Target, a rhodanese domain-containing protein from Bacteria candidate phyla: MKPKDLKSKITNKEEFILLDVREREEFEPENTIPGAQNMPMGKVFLEAAKGNLPKDKKIITICKKGGRCEIVARELEKKGYDIEHLEGGIDAWKEEAS

Starting binder, a 124-residue nanobody (VHH): QVQLVESGGGLVQAGGSLRLSCAASRRTSSINYMAWFRQAPGKEREFVAKIFWFFGQTTYGDSVKGRFTISRDKGKNTVYLQMDSLKPEDTAVYYCAASRAGVVSDSEDDFDYWGQGTQVTVSS

The site combines a target strand, Ile17 to Leu19, with nearby loops and the helix residue Ile10. In the binder's CDR2, Phe52, Phe54 and Phe55 cover a largely hydrophobic patch that includes target Ile17, Leu19, Met39, Leu53 and Pro54. CDR1 hydrogen-bonds to target Phe16, Gln37 and Lys57, while CDR3 follows the target's charged loop from Lys13 to Glu15.

Numbering is sequential along each chain, with no antibody scheme, and every substitution is in the binder. Structures and binding changes alike come from a model's assessment of each variant's interface, not from measurement. The parent sequence is the best design at each step.

## Mutant 1: Gln57Asn

Gln57Asn leaves predicted binding essentially unchanged. The CDR2 glutamine only grazes target Gln37 and Asn38, whereas the shorter asparagine rests against Gln37. That closer contact brings no evident benefit by itself, and the starting design remains the parent sequence.

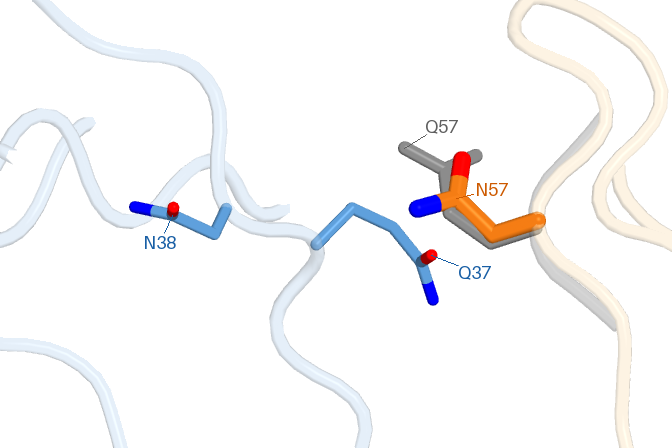
Gln57Asn beside target Gln37 and Asn38, with the old side chain in gray, the new one in orange and target residues in blue. Only one of the repeated predictions is pictured each time, with dashes for its possible hydrogen bonds; some don't hold up in repeat predictions, and the text doesn't count them.

## Mutant 2: Phe52Asn

Phe52Asn is expected to reduce affinity. The phenylalanine lies against target Ile17 and Gln37, but the asparagine cannot be placed reliably. A small polar amide is probably a poor substitute for a ring covering the hydrophobic strand, so Phe52 stays.

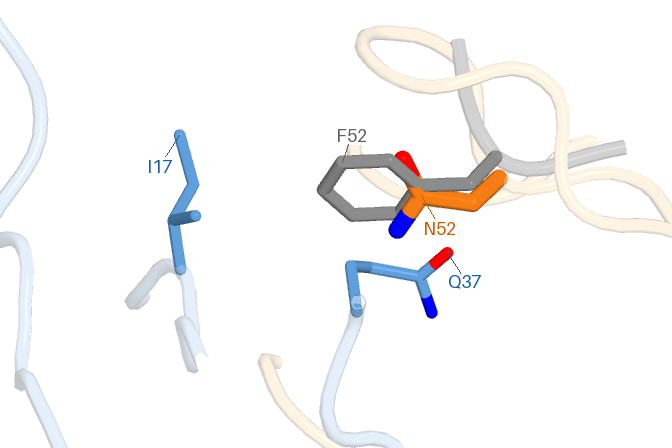
Phe52Asn with target Ile17 and Gln37.

## Mutant 3: Phe54Tyr/Gln57Asn/Asp109Glu

With Phe54Tyr/Gln57Asn/Asp109Glu, predicted binding is improved. In CDR2, Tyr54 preserves the ring's packing against target Ile17 and Pro54, and its contact with target Lys57 becomes a hydrogen bond. Binder Asn57 again meets target Gln37, and CDR3 position 109 keeps its backbone hydrogen bond to target Lys13.

The new hydroxyl is a plausible contributor, since Gln57Asn alone is neutral, but the combination does not isolate it. All three substitutions enter the parent sequence.

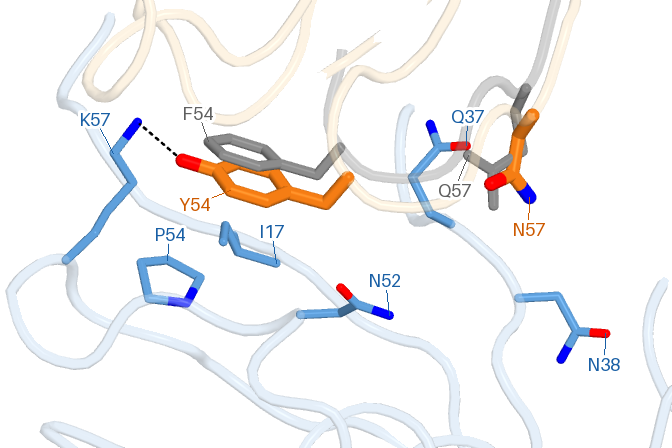
Phe54Tyr and Gln57Asn among target Ile17, Gln37, Asn38, Pro54 and Lys57.

## Mutant 4: Ile31Ala/Phe52Val

Ile31Ala/Phe52Val sharply reduces predicted binding. In the parent sequence, CDR1 Ile31 only brushes target Lys57, while Phe52 covers target Ile17 and Gln37. Neither replacement has a well-defined position. Loss of the ring is the likelier cause, given Phe52Asn, although shrinking Ile31 could also disturb CDR1. Neither substitution is kept.

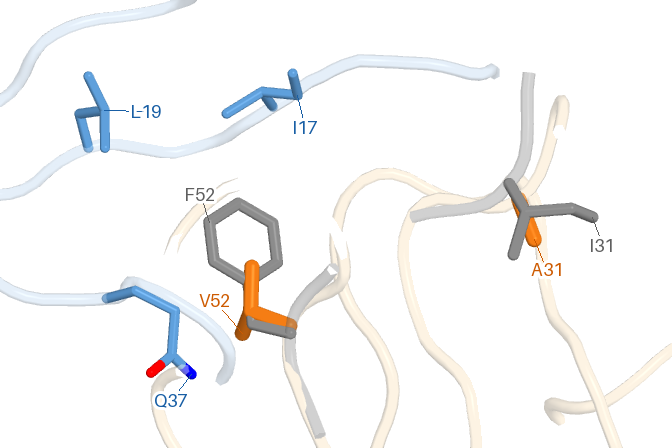
Ile31Ala/Phe52Val near target Ile17, Leu19 and Gln37.

## Mutant 5: Ser30Glu/Val103Ile

Predicted binding is reduced by Ser30Glu/Val103Ile. CDR1 position 30 loses its backbone hydrogen bond to target Lys57, though binder Ser29 picks one up. In CDR3, Val103 sits against target Ile10, Phe16 and Gly35, and the larger isoleucine also reaches Leu18 and Pro34. Broader packing thus does not ensure a better design, but either substitution could carry the penalty. The parent sequence stands.

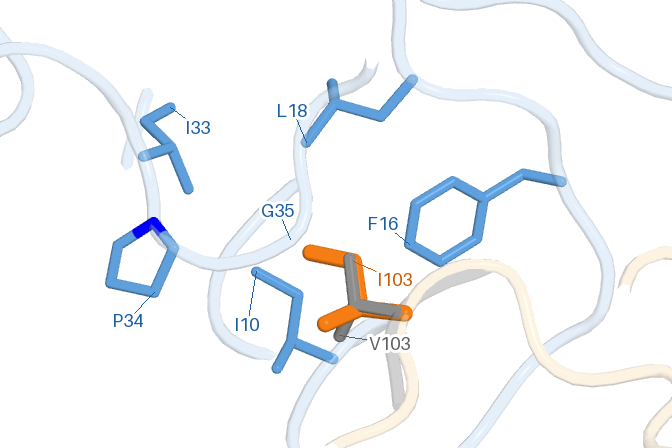
Val103Ile amid target Ile10, Phe16, Leu18, Pro34 and Gly35.

## Mutant 6: Ala101Val/Phe111Tyr

Ala101Val/Phe111Tyr, both in CDR3, is expected to enhance affinity. Valine leans on target Lys13 as alanine does, and neither ring at position 111 makes lasting contact with the target. Elsewhere, binder Phe52 gains packing with target Leu19, while the hydrogen bonds from Tyr54 to target Lys57 and from the Glu109 backbone to target Lys13 disappear.

Valine may cover the lysine's aliphatic stem better, but the contacts do not clearly explain the gain. Both substitutions are carried forward.

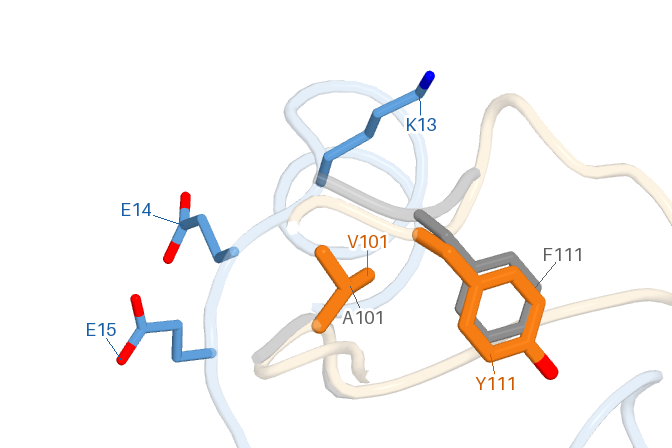
Ala101Val/Phe111Tyr with target Lys13, Glu14 and Glu15.

## Mutant 7: Arg100Tyr/Val103Ile/Glu109Gln

Arg100Tyr/Val103Ile/Glu109Gln lowers predicted binding. In CDR3, Arg100 both lies along target Glu15 and forms a salt bridge with it, and tyrosine retains only the packing. Ile103 again spreads over more of the target than valine, while position 109 stays at the fringe of target Lys13. The missing charge pair is a reasonable explanation, though Val103Ile is also present in the weaker-ranked mutant 5. The set is dropped.

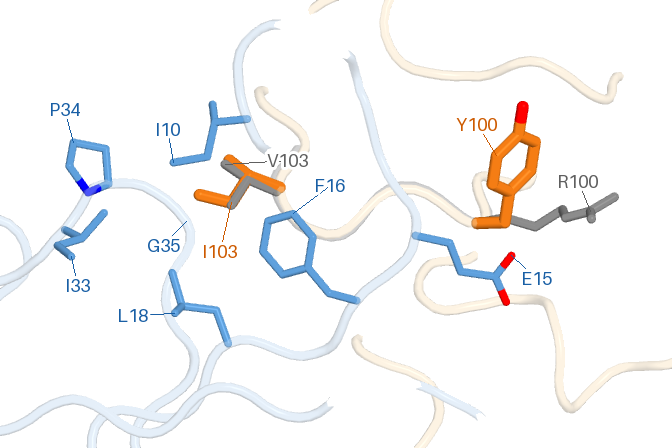
Arg100Tyr and Val103Ile with target Ile10, Glu15, Phe16, Leu18 and Pro34.

## Mutant 8: Tyr54Phe/Arg100Ser/Val101Ala

For Tyr54Phe/Arg100Ser/Val101Ala, predicted binding is reduced. Ser100 touches target Glu15 without a salt bridge, and Ala101 only skims target Lys13, where valine packs. Phe54 holds target Ile17 and Pro54 and adds Lys57, which also gains a hydrogen bond from the binder's Ser29 backbone. A looser CDR3 may outweigh these additions, though the three effects cannot be separated. The parent sequence is retained.

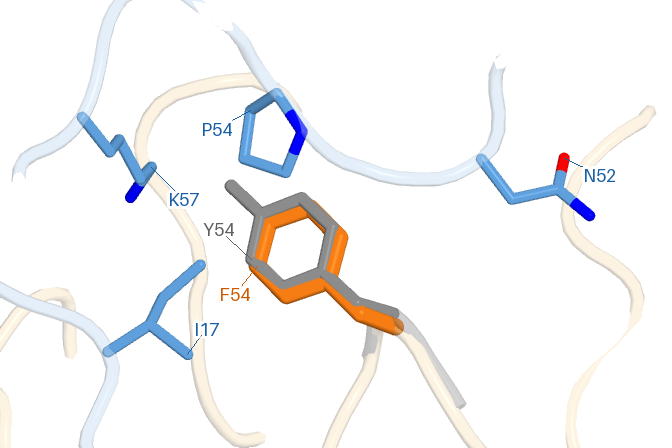
Tyr54Phe beside target Ile17, Asn52, Pro54 and Lys57.

## Mutant 9: Tyr54Leu

Tyr54Leu is expected to reduce affinity greatly. Tyrosine spans target Ile17 and Pro54, whereas leucine reaches only Pro54. The parent sequence already lacks the hydrogen bond from this position to target Lys57, so the loss more likely reflects the reach and flat face of the ring. Tyr54 stays.

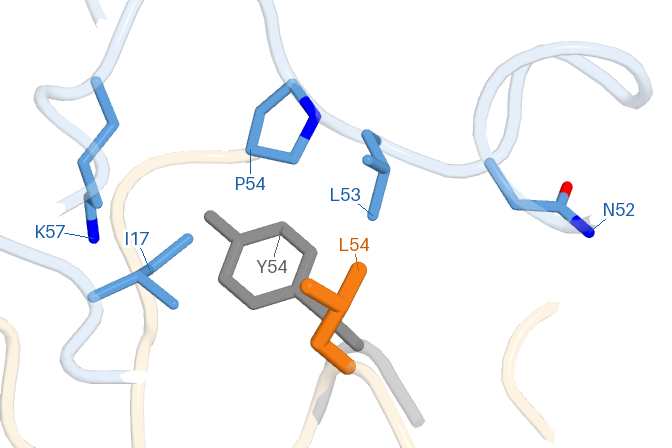
Tyr54Leu with target Ile17, Leu53, Pro54 and Lys57.

## Mutant 10: Tyr33His/Glu109Asp/Asp110Tyr

Predicted binding falls steeply with Tyr33His/Glu109Asp/Asp110Tyr. CDR1 Tyr33 hydrogen-bonds to target Gln37 and the backbone of Gly35, while binder Glu109 and Asp110 have only marginal contact with target Lys13 in this parent sequence. The placement of all three replacements is uncertain. Histidine may be too short to reproduce tyrosine's bonds, and a bulky neutral residue at 110 could add to the cost. None is adopted.

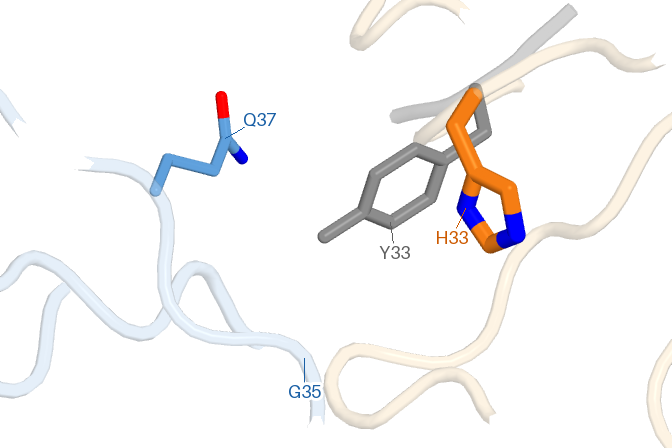
Tyr33His near target Gly35 and Gln37.

## Mutant 11: Gly102Glu

Gly102Glu strongly reduces predicted binding. The CDR3 glycine makes a backbone-to-backbone hydrogen bond with target Glu14, and no dependable arrangement emerges for its replacement. Such a close approach probably leaves little room for a side chain, particularly an acidic one near target Glu14 and Glu15. Glycine, which may also permit a needed backbone turn, is kept.

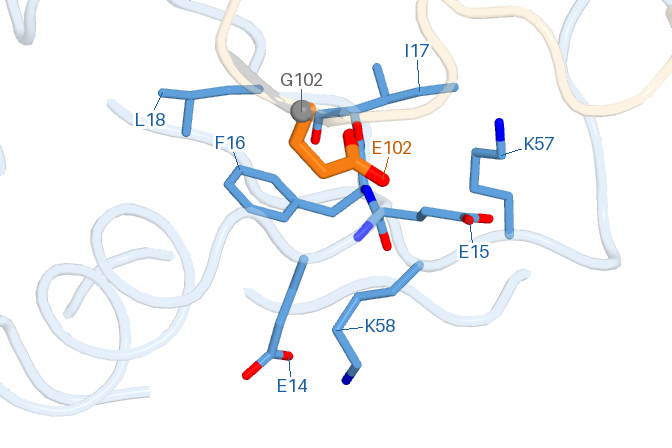
Gly102Glu, laid onto the parent sequence's pose, with target Glu14, Glu15, Phe16 and Lys57.

## Mutant 12: Tyr33Lys

A large drop in affinity is expected from Tyr33Lys. Tyrosine links target Gln37 and the Gly35 backbone, while the lysine's position is unresolved. Lysine can donate hydrogen bonds, but its flexible, charged chain presumably cannot replace a hydroxyl held on a rigid ring. This single substitution shows that Tyr33 matters to the prediction in its own right, and it remains.

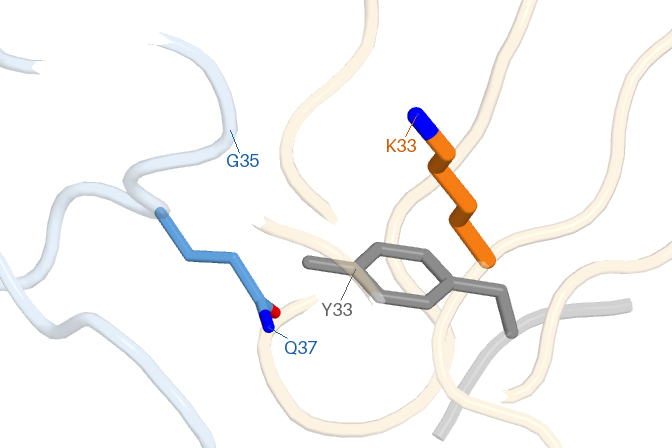
Tyr33Lys beside target Gly35 and Gln37.

## Mutant 13: Phe55Tyr

Phe55Tyr improves predicted binding. The CDR2 phenylalanine contacts target Leu19, Met39, Glu47 and Leu53, whereas tyrosine keeps Met39 and exchanges the others for the helix residue Lys43. Binder Tyr33 also gains packing against target Gln37. The hydroxyl may favor a ring position toward the more polar edge of the patch, although no new hydrogen bond from it is modelled. Tyr55 joins the parent sequence.

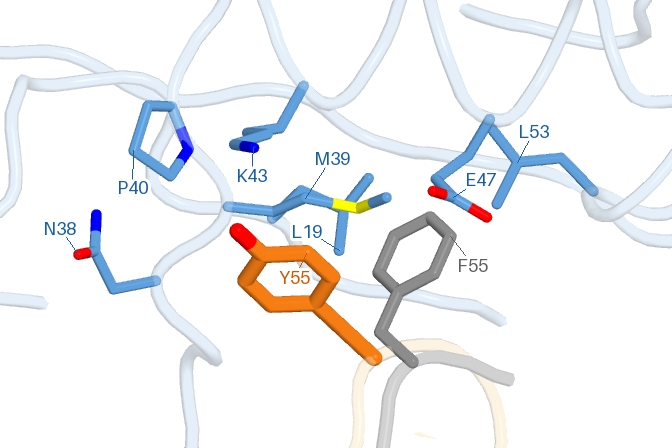
Phe55Tyr among target Leu19, Met39, Lys43, Glu47 and Leu53.

## Mutant 14: Asn57Tyr/Val101Arg

With Asn57Tyr/Val101Arg, predicted binding is greatly reduced. Binder Asn57 by now both rests on target Gln37 and hydrogen-bonds to the Asn38 backbone, and tyrosine gives these up for target Phe27. Arg101 still lies against target Lys13 but puts two positive charges close together.

The Tyr33 hydrogen bond to target Gln37 is lost, as is a salt bridge that Asp110 makes with target Lys13 in this parent sequence. Bulk and repulsion may both contribute, and the pair is discarded.

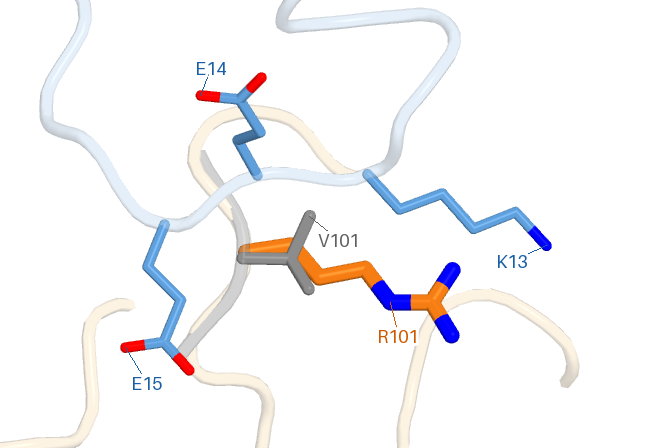
Val101Arg with target Lys13, Glu14 and Glu15.

## Mutant 15: Tyr54Phe/Tyr55Phe

Tyr54Phe/Tyr55Phe is expected to reduce affinity substantially. Phe54 covers target Ile17 and Pro54 just as tyrosine does, and Phe55 leaves target Lys43 for its earlier contacts with Leu19, Met39, Glu47 and Leu53. The loss appears larger than the gain from Phe55Tyr, suggesting that the hydroxyl at 54 also helps, though its contacts do not show how. Both tyrosines are retained.

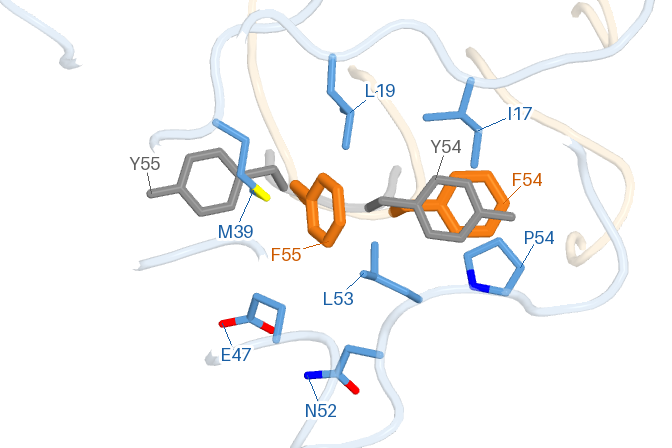
Tyr54Phe/Tyr55Phe with target Ile17, Leu19, Met39, Glu47, Leu53 and Pro54.

## Mutant 16: Arg100Lys/Asp110Gly

Arg100Lys/Asp110Gly leaves predicted binding much reduced. The parent sequence pairs Arg100 with target Glu15 and Asp110 with target Lys13, and neither new residue can be located with confidence. Lysine preserves the charge but lacks arginine's broad guanidinium group, while glycine removes a charge and may loosen CDR3. Either could be responsible, and neither is carried forward.

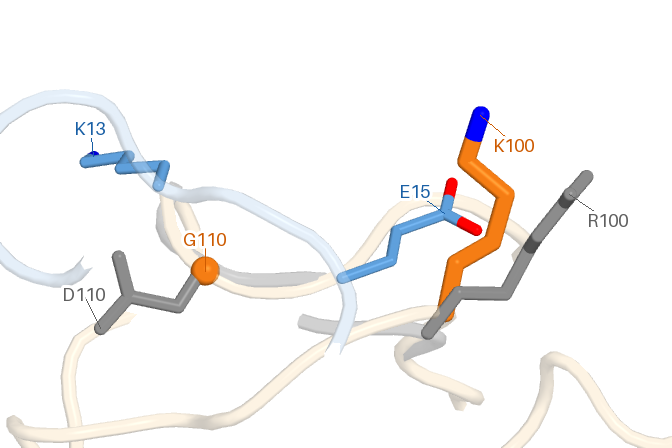
Arg100Lys/Asp110Gly, laid onto the parent sequence's pose, near target Lys13 and Glu15.

## The resulting design

The best design overall is mutant 13: QVQLVESGGGLVQAGGSLRLSCAASRRTSSINYMAWFRQAPGKEREFVAKIFWYYGNTTYGDSVKGRFTISRDKGKNTVYLQMDSLKPEDTAVYYCAASRVGVVSDSEEDYDYWGQGTQVTVSS

It carries Phe54Tyr/Phe55Tyr/Gln57Asn/Ala101Val/Asp109Glu/Phe111Tyr. Its predicted binding is greatly improved over the start, and its interface is modelled with confidence.

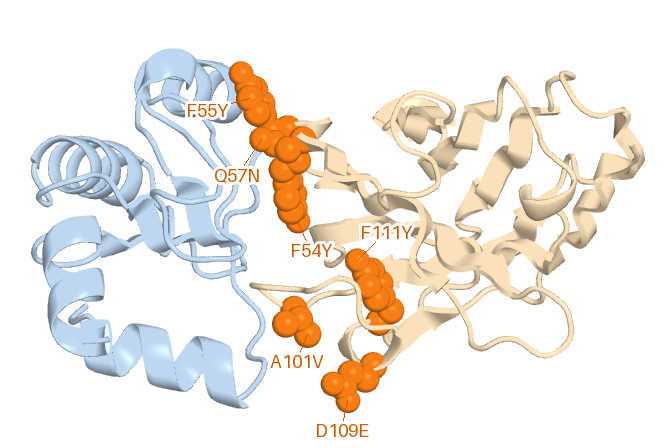
The whole final complex, with the target in pale blue, the binder in pale orange and side chains that differ from the start as orange spheres.

## What this target wants

The predictions favor an aromatic CDR2 over the target's hydrophobic patch: Phe52 on target Ile17, Leu19 and Gln37, Tyr54 across target Ile17 and Pro54, and Tyr55 against target Met39 and Lys43. Around it, they favor binder Tyr33 bonded to target Gly35 and Gln37, and accommodate a compact Asn57. Binder Ser30 and Asn32 supply hydrogen bonds to target Lys57, though Asn32 is untested.

In CDR3, the preferred pattern complements the target's charged loop, with Arg100 facing target Glu15, Asp110 and a neutral Val101 facing target Lys13, and Gly102 against the backbone of target Glu14. Val103 covers target Ile10 and Phe16. Of these, only Gly102 is tested alone, and the separate value of Glu109 and Tyr111 is also unknown.

The clearest substitutions to avoid are those that remove a ring at binder position 33, 52 or 54, or put glutamate at 102. With less certainty, the predictions also disfavor replacing Arg100 or Asp110, placing a positive charge at 101, introducing glutamate at 30, and using tyrosine at 57 or isoleucine at 103.